# Designing a minibinder against the sigma factor SigS

The binder covers a mostly helical surface of RNA polymerase sigma factor SigS from Odoribacteraceae, where aromatic and aliphatic side chains lie among charged ones. The 92-residue minibinder meets this surface with three strands and a helix. All structures and binding outcomes here are computed, not measured.

Target sequence: MTEERGEYIRFLNGEVLVFKHFFKEHFPKFFAFTSRFIDDSYVREDIVQETFIIVWSRHLKMFDSEVALQAFIYRTLRNKCLDYIRHEKIKERYSSEYSKERETSDYLMQAIIDEESRFLIHKAIKSLTPQVQAVIKLHLEGKKNKEIAEEMGISETTVKFHKSIAYKELNKSLGHLFLMIIMLS

Starting binder, which is the first lead: MEEDLREIDRIIKELEEMVEAGEVEWVGFDYIPPPDPDEKAPGVVLAVDKNDNEVKVYELDMPNEAFEILKEKLKPVVKPLFRNMWRDMQNQ

Here is the predicted structure of the unmutated complex.
């Protein structure tokens, strides 16, 4: 019991340090991401900090992978930034646009991603193998795995496999930009 | 439960003093949730410096409700540490 408790405490301490290192490695790109929504750096810092507090209050093992954790963070950042924008703009004009959330969500994200980012994303997708490229293109068009499988004449299991390859390769080349694309989908 | 809350308040006060003194760069917290939320479970609060050296370890044995209270009271301690680390990174 005492030896098992000692091993357990060392394990927990290790998990705490993993989070600290994750923060130091990734905070800059998450902070940069918020600049597409908000000009005020103090507001952006607060939003990123609040997002990391949410992650800090949870165990890192609740996420199946670092990619899943980063996707959660980007989604949370996007939602907090959009909430801030909505709060700042209480005029009816922007209210009516949000009432079409399904369509406007996709439209707003595309309008925020600048031309340079779109070019880099497109270029990175072009570097994938033809099968993987086709799967990710259809995914970005909003098609579900079943629809992709039917269109390509392959199984849903094969679609999922190609998506996992695409996520891994695009994360290596684009990092946070790729995860922004995943958030849209 | 009142005893757990006193322990929590002591831990928070000690951490605040260490953070104010510049001894701590990071504070982490974790526990293993028990199957029965009323049972006590082991947990840890860890404070480390810039080199990941252990400044302080609090070994805990508390029910889930106490850990949730501790977590909420730790957030104000941790938030300035995020800001400090970010500011330090910008100066490099």
């Amino acid at each position: 019991m005492t030896e098992e408790r000692g091993e357990y405490i060392r394990f927990l301490n290790g998990e705490v340090l993993v989070f600290k290192h994750f923060f130091k490695e990734h905070f800059p790109k998450f902070f940069a991401f918020t600049s597409r929504f908000i000009d005020d750096s103090y507001v952006r810092e607060d939003i990123v900090q609040e997002t990391f507090i949410i992650v800090w209050s949870r165990h890192l093992k609740m996420f199946d992978s670092e990619v899943a954790l980063q996707a959660f963070i980007y989604r949370t950042l996007r939602n907090k930034c959009l909430d801030y924008i909505r709060h700042e703009k209480i005029k009816e004009r922007y209210s009516s646009e949000y009432s079409k959330e399904r369509e406007t969500s996709d439209y707003l994200m595309q309008a925020i991603i600048d031309e340079e980012s779109r070019f880099l994303i497109h270029k990175a997708i072009k570097s994938l193998t033809p099968q993987v490229q086709a799967v990710i293109k259809l995914h970005l068009e909003g098609k579900k795995n079943k629809e992709i499988a039917e269109e390509m004449g392959i199984s849903e299991t094969t679609v999922k496999f190609h998506k996992s390859i695409a996520y891994k390769e695009l994360n290596k080349s684009l990092g946070h930009l790729f995860l922004m694309i995943i958030m849209l989908s | 439960m009142e005893e757990d809350l006193r322990e929590i308040d002591r831990i928070i006060k000690e951490l605040e003093e260490m953070v104010e003194a510049g001894e701590v760069e990071w504070v982490g917290f974790d526990y293993i949730p028990p199957p029965d939320p009323d049972e006590k479970a082991p947990g840890v609060v860890l404070a480390v410096d810039k080199n990941d050296n252990e400044v302080k370890v609090y070994e805990l044995d508390m029910p889930n409700e106490a850990f949730e209270i501790l977590k909420e009271k730790l957030k104000p301690v941790v938030k300035p540490l995020f800001r400090n680390m970010w500011r330090d990174m910008q100066n490099q």

## Trial 1

Problem: Does changing binder Asp30 to Ser and Pro80 to Val help or harm predicted binding?

Solution: It helps, and both replacements enter the current lead. On the first strand, Ser30 keeps target Leu12 and trades a hydrogen bond with target His59 for one with Glu15. Position 80, in the second helix, makes no lasting target contact either way. Removing proline may steady that helix, but the two effects cannot be separated.

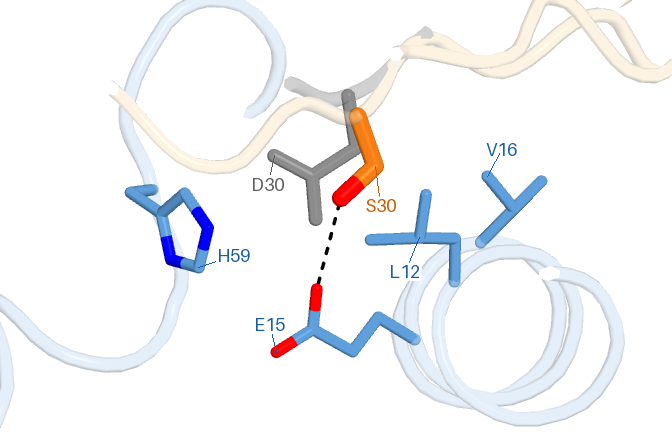
Asp30 to Ser, with the old side chain gray, the new one orange, and target Leu12, Glu15 and His59 blue. Dashes in these pictures mark polar contacts in a single prediction; the discussion ignores those that don't recur across predictions.

## Trial 2

Problem: Pro42 to Val with Phe82 to Tyr: gain, loss or wash?

Solution: A predicted wash, so neither is kept. On the second strand, Val42 rests against target Tyr8, which proline only grazes. In the second helix, Tyr82 retains target Phe23 and Phe52 but exchanges Ile53 and Trp56 for Phe27, Val48 and Gln49.

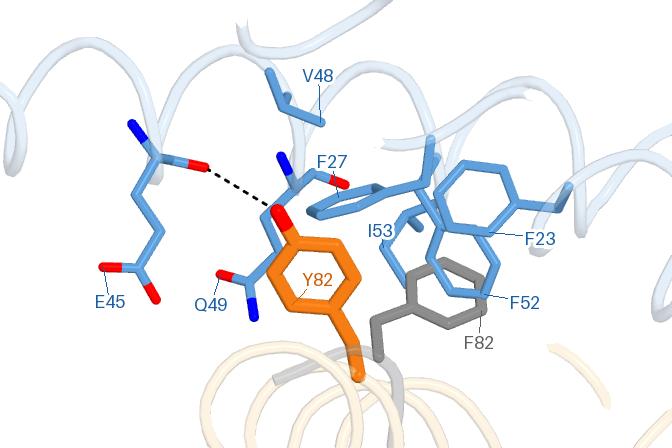
Phe82 to Tyr among target Phe23, Phe27, Gln49 and Phe52.

## Trial 3

Problem: Do Glu25 to Tyr and Leu46 to His improve affinity?

Solution: No, predicted affinity drops, and the current lead stands. Tyr25, on the first strand, still touches target Lys20 but loses the salt bridges to Lys20 and Lys24. His46, on the second, hydrogen-bonds to target Asn13 but leaves Val16. Lost charge pairing or lost hydrophobic contact could be responsible.

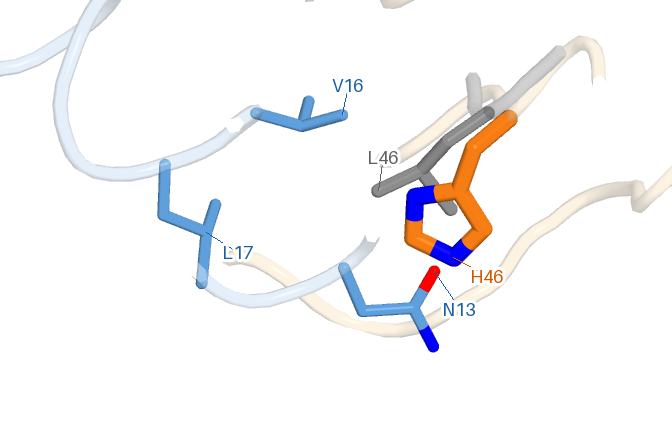
Leu46 to His beside target Asn13, Val16 and Leu17.

## Trial 4

Problem: Would Ile32 to Glu with Met89 to Tyr hurt the binder's grip?

Solution: No, binding is expected to hold steady, and neither is adopted. On the first strand, Glu32 hydrogen-bonds to target Tyr8, where isoleucine simply packs. Late in the second helix, Tyr89 keeps target Pro28 and swaps Lys24 for Phe27. These exchanges may roughly balance.

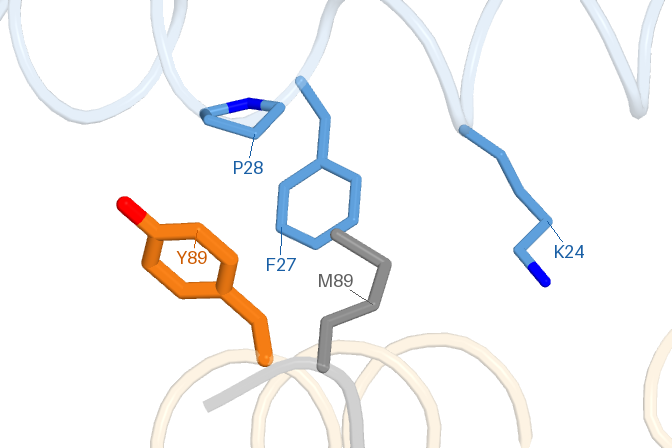
Met89 to Tyr near target Lys24, Phe27 and Pro28.

## Trial 5

Problem: Does Arg83 to Tyr help or harm binding?

Solution: It harms predicted binding greatly and is dropped. Arg83, in the second helix, hydrogen-bonds to target Gln49. A stiff ring may be a poor substitute for that flexible, charged chain, but the variant cannot be placed reliably on the target, so its contacts are unknown.

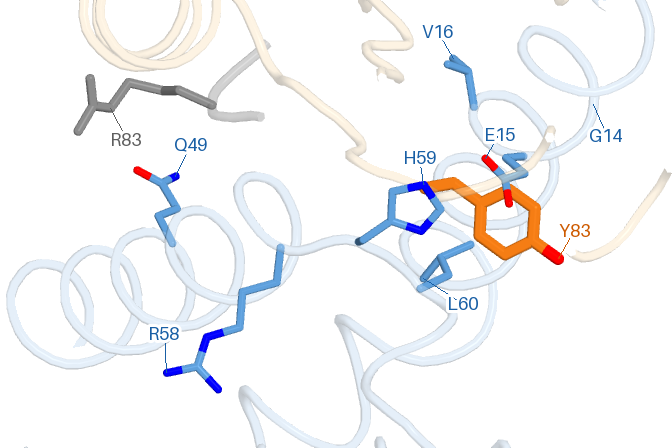
Arg83 to Tyr, overlaid on the earlier design's pose, with target residues including Gln49.

## Trial 6

Problem: Phe82 to Tyr on its own: gain, loss or wash?

Solution: A predicted loss, so phenylalanine stays. Tyr82 keeps target Phe23, Phe52 and Ile53 and hydrogen-bonds to the Phe52 backbone, but loses Trp56. This hydrophobic patch seems to accommodate a hydroxyl poorly. Binder Val42 may offset that cost in trial 2.

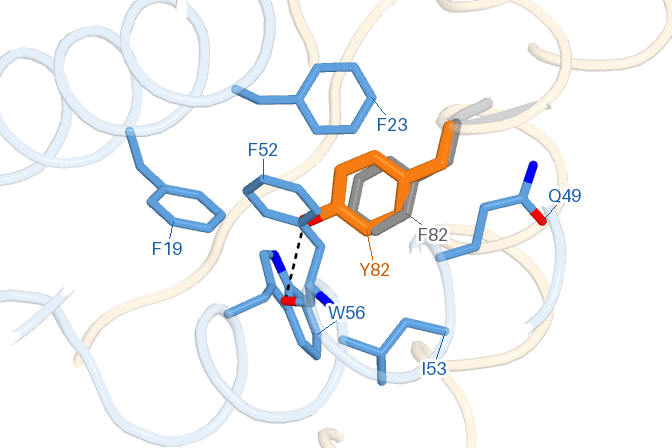
Phe82 to Tyr with target Phe23, Phe52, Ile53 and Trp56.

## Trial 7

Problem: Does affinity improve with Val78 to Met and Phe82 to Leu?

Solution: No, modelled affinity is steady, and the current lead is unchanged. In the second helix, Met78 holds target Trp56 but releases Ile53. Leu82 touches target Gln49 and Ile53, giving up Phe23, Phe52 and Trp56. The contacts do not explain why these losses are tolerated.

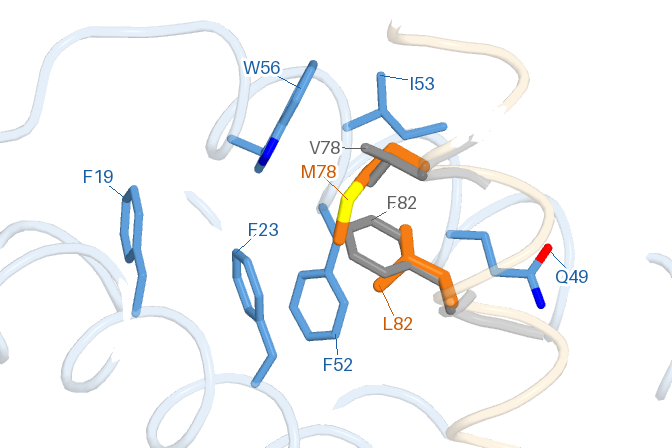
Val78 to Met and Phe82 to Leu beside target Phe23, Gln49, Ile53 and Trp56.

## Trial 8

Problem: Would Asp52 to Leu weaken the binder's hold?

Solution: No, it is predicted to strengthen it, and Leu52 joins the current lead. This loop position gives up a salt bridge to target Lys20 and a hydrogen bond to His21, keeping only Leu17. Leucine is plausibly a better partner for that nonpolar side chain. The binder also shifts, and its Phe29 gains a backbone hydrogen bond to target His59, so the benefit may not be purely local.

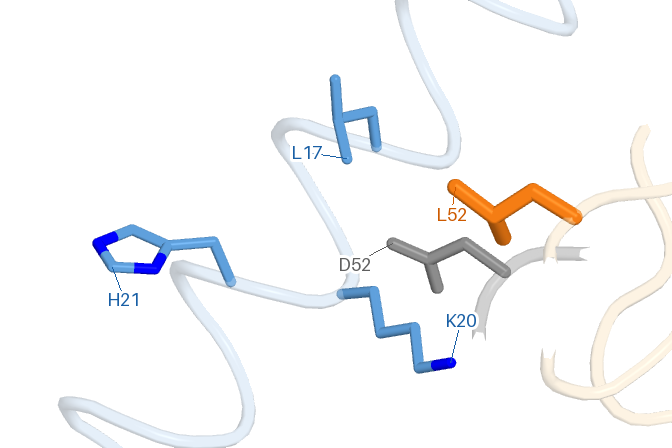
Asp52 to Leu near target Leu17, Lys20 and His21.

## Trial 9

Problem: Do Glu25 to Arg and Leu46 to Arg help or harm?

Solution: They harm predicted binding severely, and neither is kept. Arg25 loses touch with the target, plausibly repelled by target Lys20, the glutamate's salt-bridge partner. Arg46 reaches target Ile9 and hydrogen-bonds to Asn13 but abandons Leu12. As in trial 3, either position could be the cause.

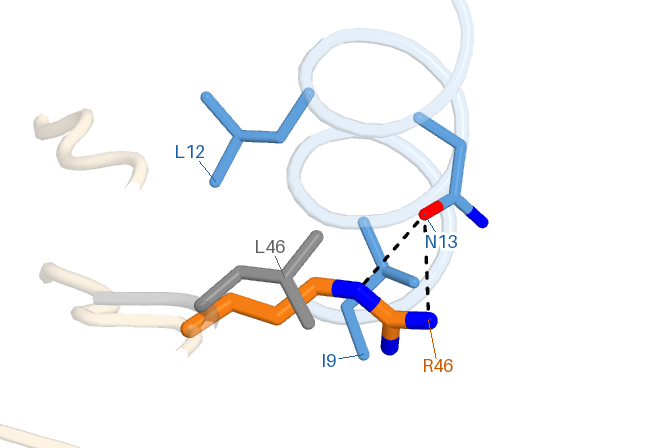
Leu46 to Arg beside target Ile9, Leu12 and Asn13.

## Trial 10

Problem: Trp26 to Leu with Ser30 to Asp: gain, loss or wash?

Solution: A predicted gain, and both pass into the current lead. On the first strand, Leu26 keeps target Val16 and exchanges Phe19 and Trp56 for Lys20. Asp30 leaves target Phe11 and Leu12 to touch His59, hydrogen-bond to Tyr8 and form a salt bridge with Lys61, despite the like charge of target Glu15 nearby. Trial 1 improves with the reverse change at position 30, so context or the accompanying replacements may be what matters.

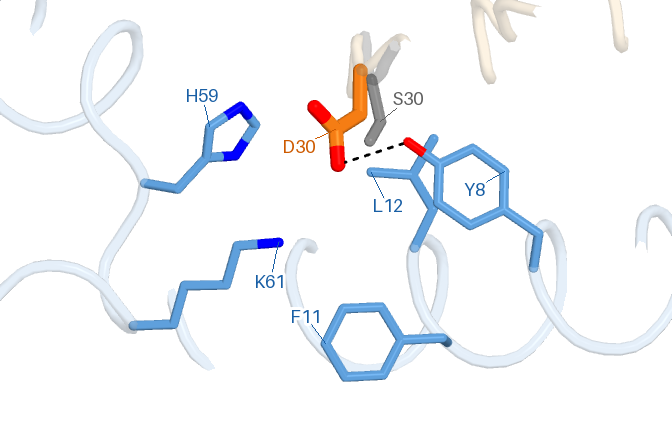
Ser30 to Asp among target Tyr8, Leu12, His59 and Lys61.

## Trial 11

Problem: Does Trp86 to Tyr raise affinity for the target?

Solution: No, computed affinity falls, so tryptophan stays. From the second helix, Trp86 spans target Phe27, Pro28, Phe31 and Glu45, of which tyrosine reaches only Phe27 and Glu45. The smaller ring probably covers too little of this patch.

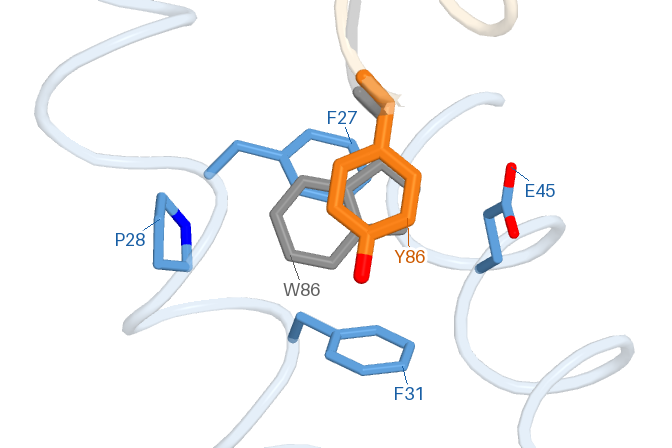
Trp86 to Tyr with target Phe27, Pro28, Phe31 and Glu45.

## Trial 12

Problem: Would Val27 to Thr with Arg83 to Tyr hurt the binder's grip?

Solution: Yes, predicted binding weakens sharply, and both are dropped. In the current lead, first-strand Val27 makes a backbone hydrogen bond to target Trp56, while Arg83 only brushes target Glu45 and Gln49. The variant has no dependable placement. Trial 5 suggests that Tyr83 could suffice for the loss, leaving threonine's effect unknown.

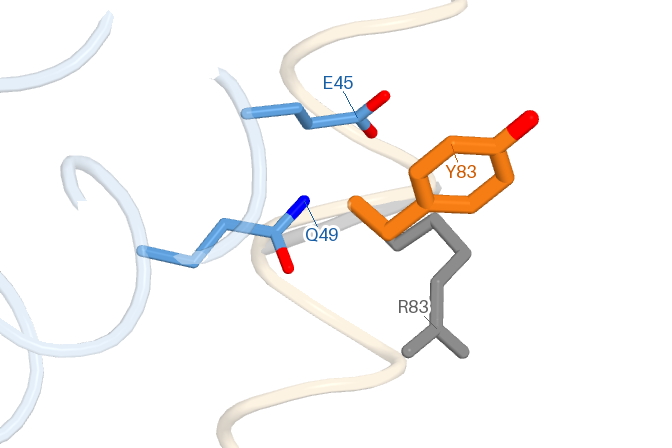
Arg83 to Tyr, overlaid on the earlier design's pose, with target Glu45 and Gln49.

## Trial 13

Problem: Is binding helped or harmed by Asp61 to Leu with Phe82 to Tyr?

Solution: It is badly harmed in the prediction, and the current lead stands. Position 61, on the third strand, has no lasting target contact before or after. Phe82 nestles among target Phe19, Phe23, Phe52, Ile53 and Trp56, whereas Tyr82 holds none of them and the binder moves. Trial 6 makes tyrosine the likelier cause.

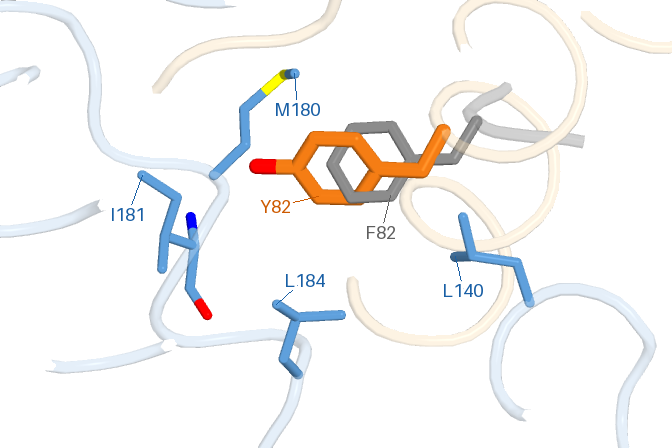
Phe82 to Tyr, with the old binder overlaid on the new pose and target Leu140, Met180, Ile181 and Leu184 drawn.

## Trial 14

Problem: Phe82 to Arg: gain, loss or wash?

Solution: A large predicted loss, so Phe82 remains. No trustworthy bound arrangement emerges for the variant. The target's aromatic cluster around this position presumably offers too little to repay burying a charge.

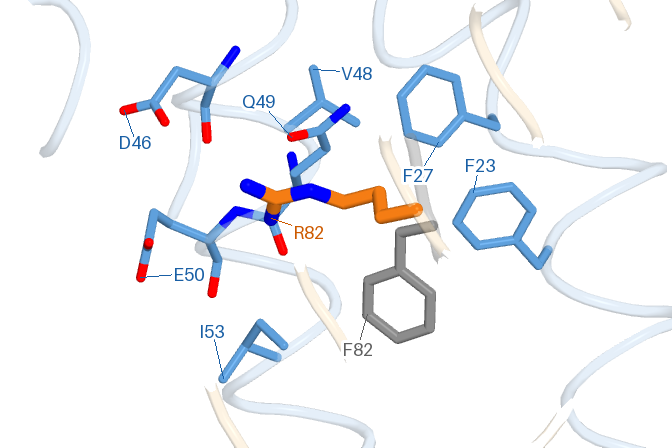
Phe82 to Arg, overlaid on the earlier design's pose, with target Phe23, Phe27, Gln49 and Ile53.

## Trial 15

Problem: Do Leu46 to Met and Asp61 to Leu improve affinity?

Solution: No, predicted affinity is steady, and neither is adopted. Met46 lies against target Leu12 and Asn13 just as leucine does, suggesting that another nonpolar chain can fill this role. Position 61 again makes no stable contact.

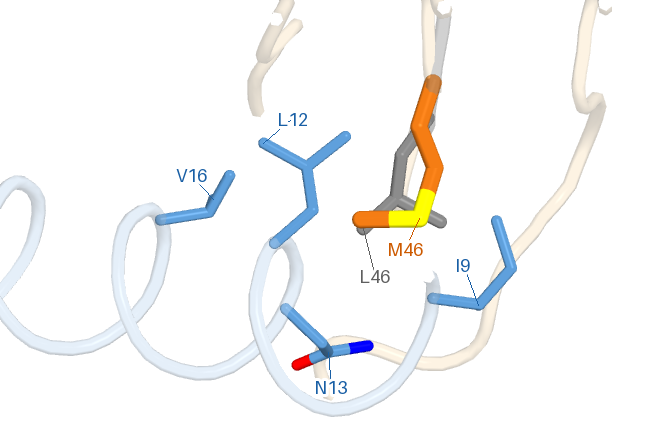
Leu46 to Met beside target Ile9, Leu12, Asn13 and Val16.

## Trial 16

Problem: Would Pro34 to Ala loosen the binder's hold?

Solution: No, binding is expected to stay level, and the current lead remains. Neither residue at this loop position engages the target consistently, which probably explains the indifference.

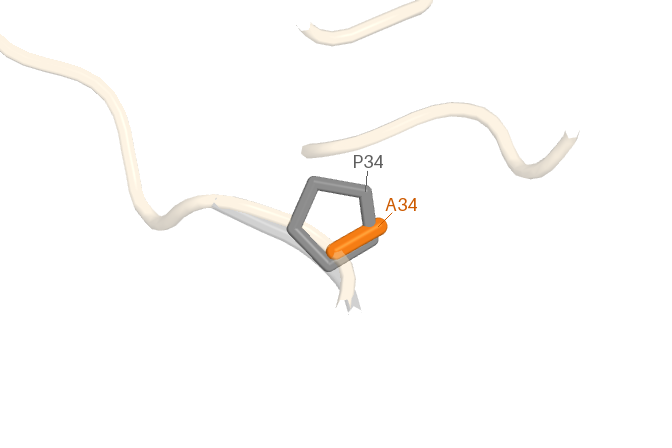
Pro34 to Ala, with no target residue near enough to draw.

## What SigS wants from a binder

The best design comes from trial 10 and is predicted to bind far better than the start. It carries Trp26 to Leu, Asp52 to Leu and Pro80 to Val, with Asp30 restored.

Final sequence: MEEDLREIDRIIKELEEMVEAGEVELVGFDYIPPPDPDEKAPGVVLAVDKNLNEVKVYELDMPNEAFEILKEKLKPVVKVLFRNMWRDMQNQ

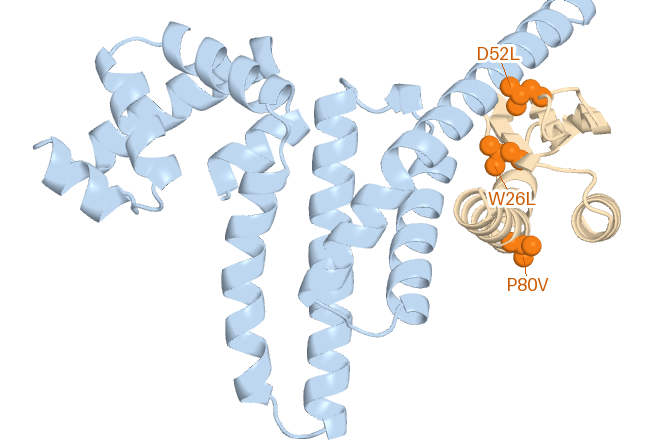
The whole final complex, with the target pale blue, the binder pale orange and side chains that differ from the start as orange spheres.

On the binder's second helix, the predictions favor Phe82 in the target's aromatic cluster, with leucine tolerated alongside Met78, and the broad ring of Trp86 over target Phe27, Pro28 and Phe31. They strongly prefer Arg83 to tyrosine, although its sparse contacts do not explain why. Binder Lys79, never varied, pairs with target Asp46 and Glu50.

Along the strands and loops, they favor Leu52 against target Leu17. Evidence from paired replacements also supports an acidic residue at 25 facing target Lys20, a nonpolar one at 46, Leu26 together with Asp30, and, back in the helix, valine over proline at 80. The predictions argue against a hydroxyl or positive charge at 82, tyrosine at 83 or 86, and removing the acid at 25 while making 46 polar.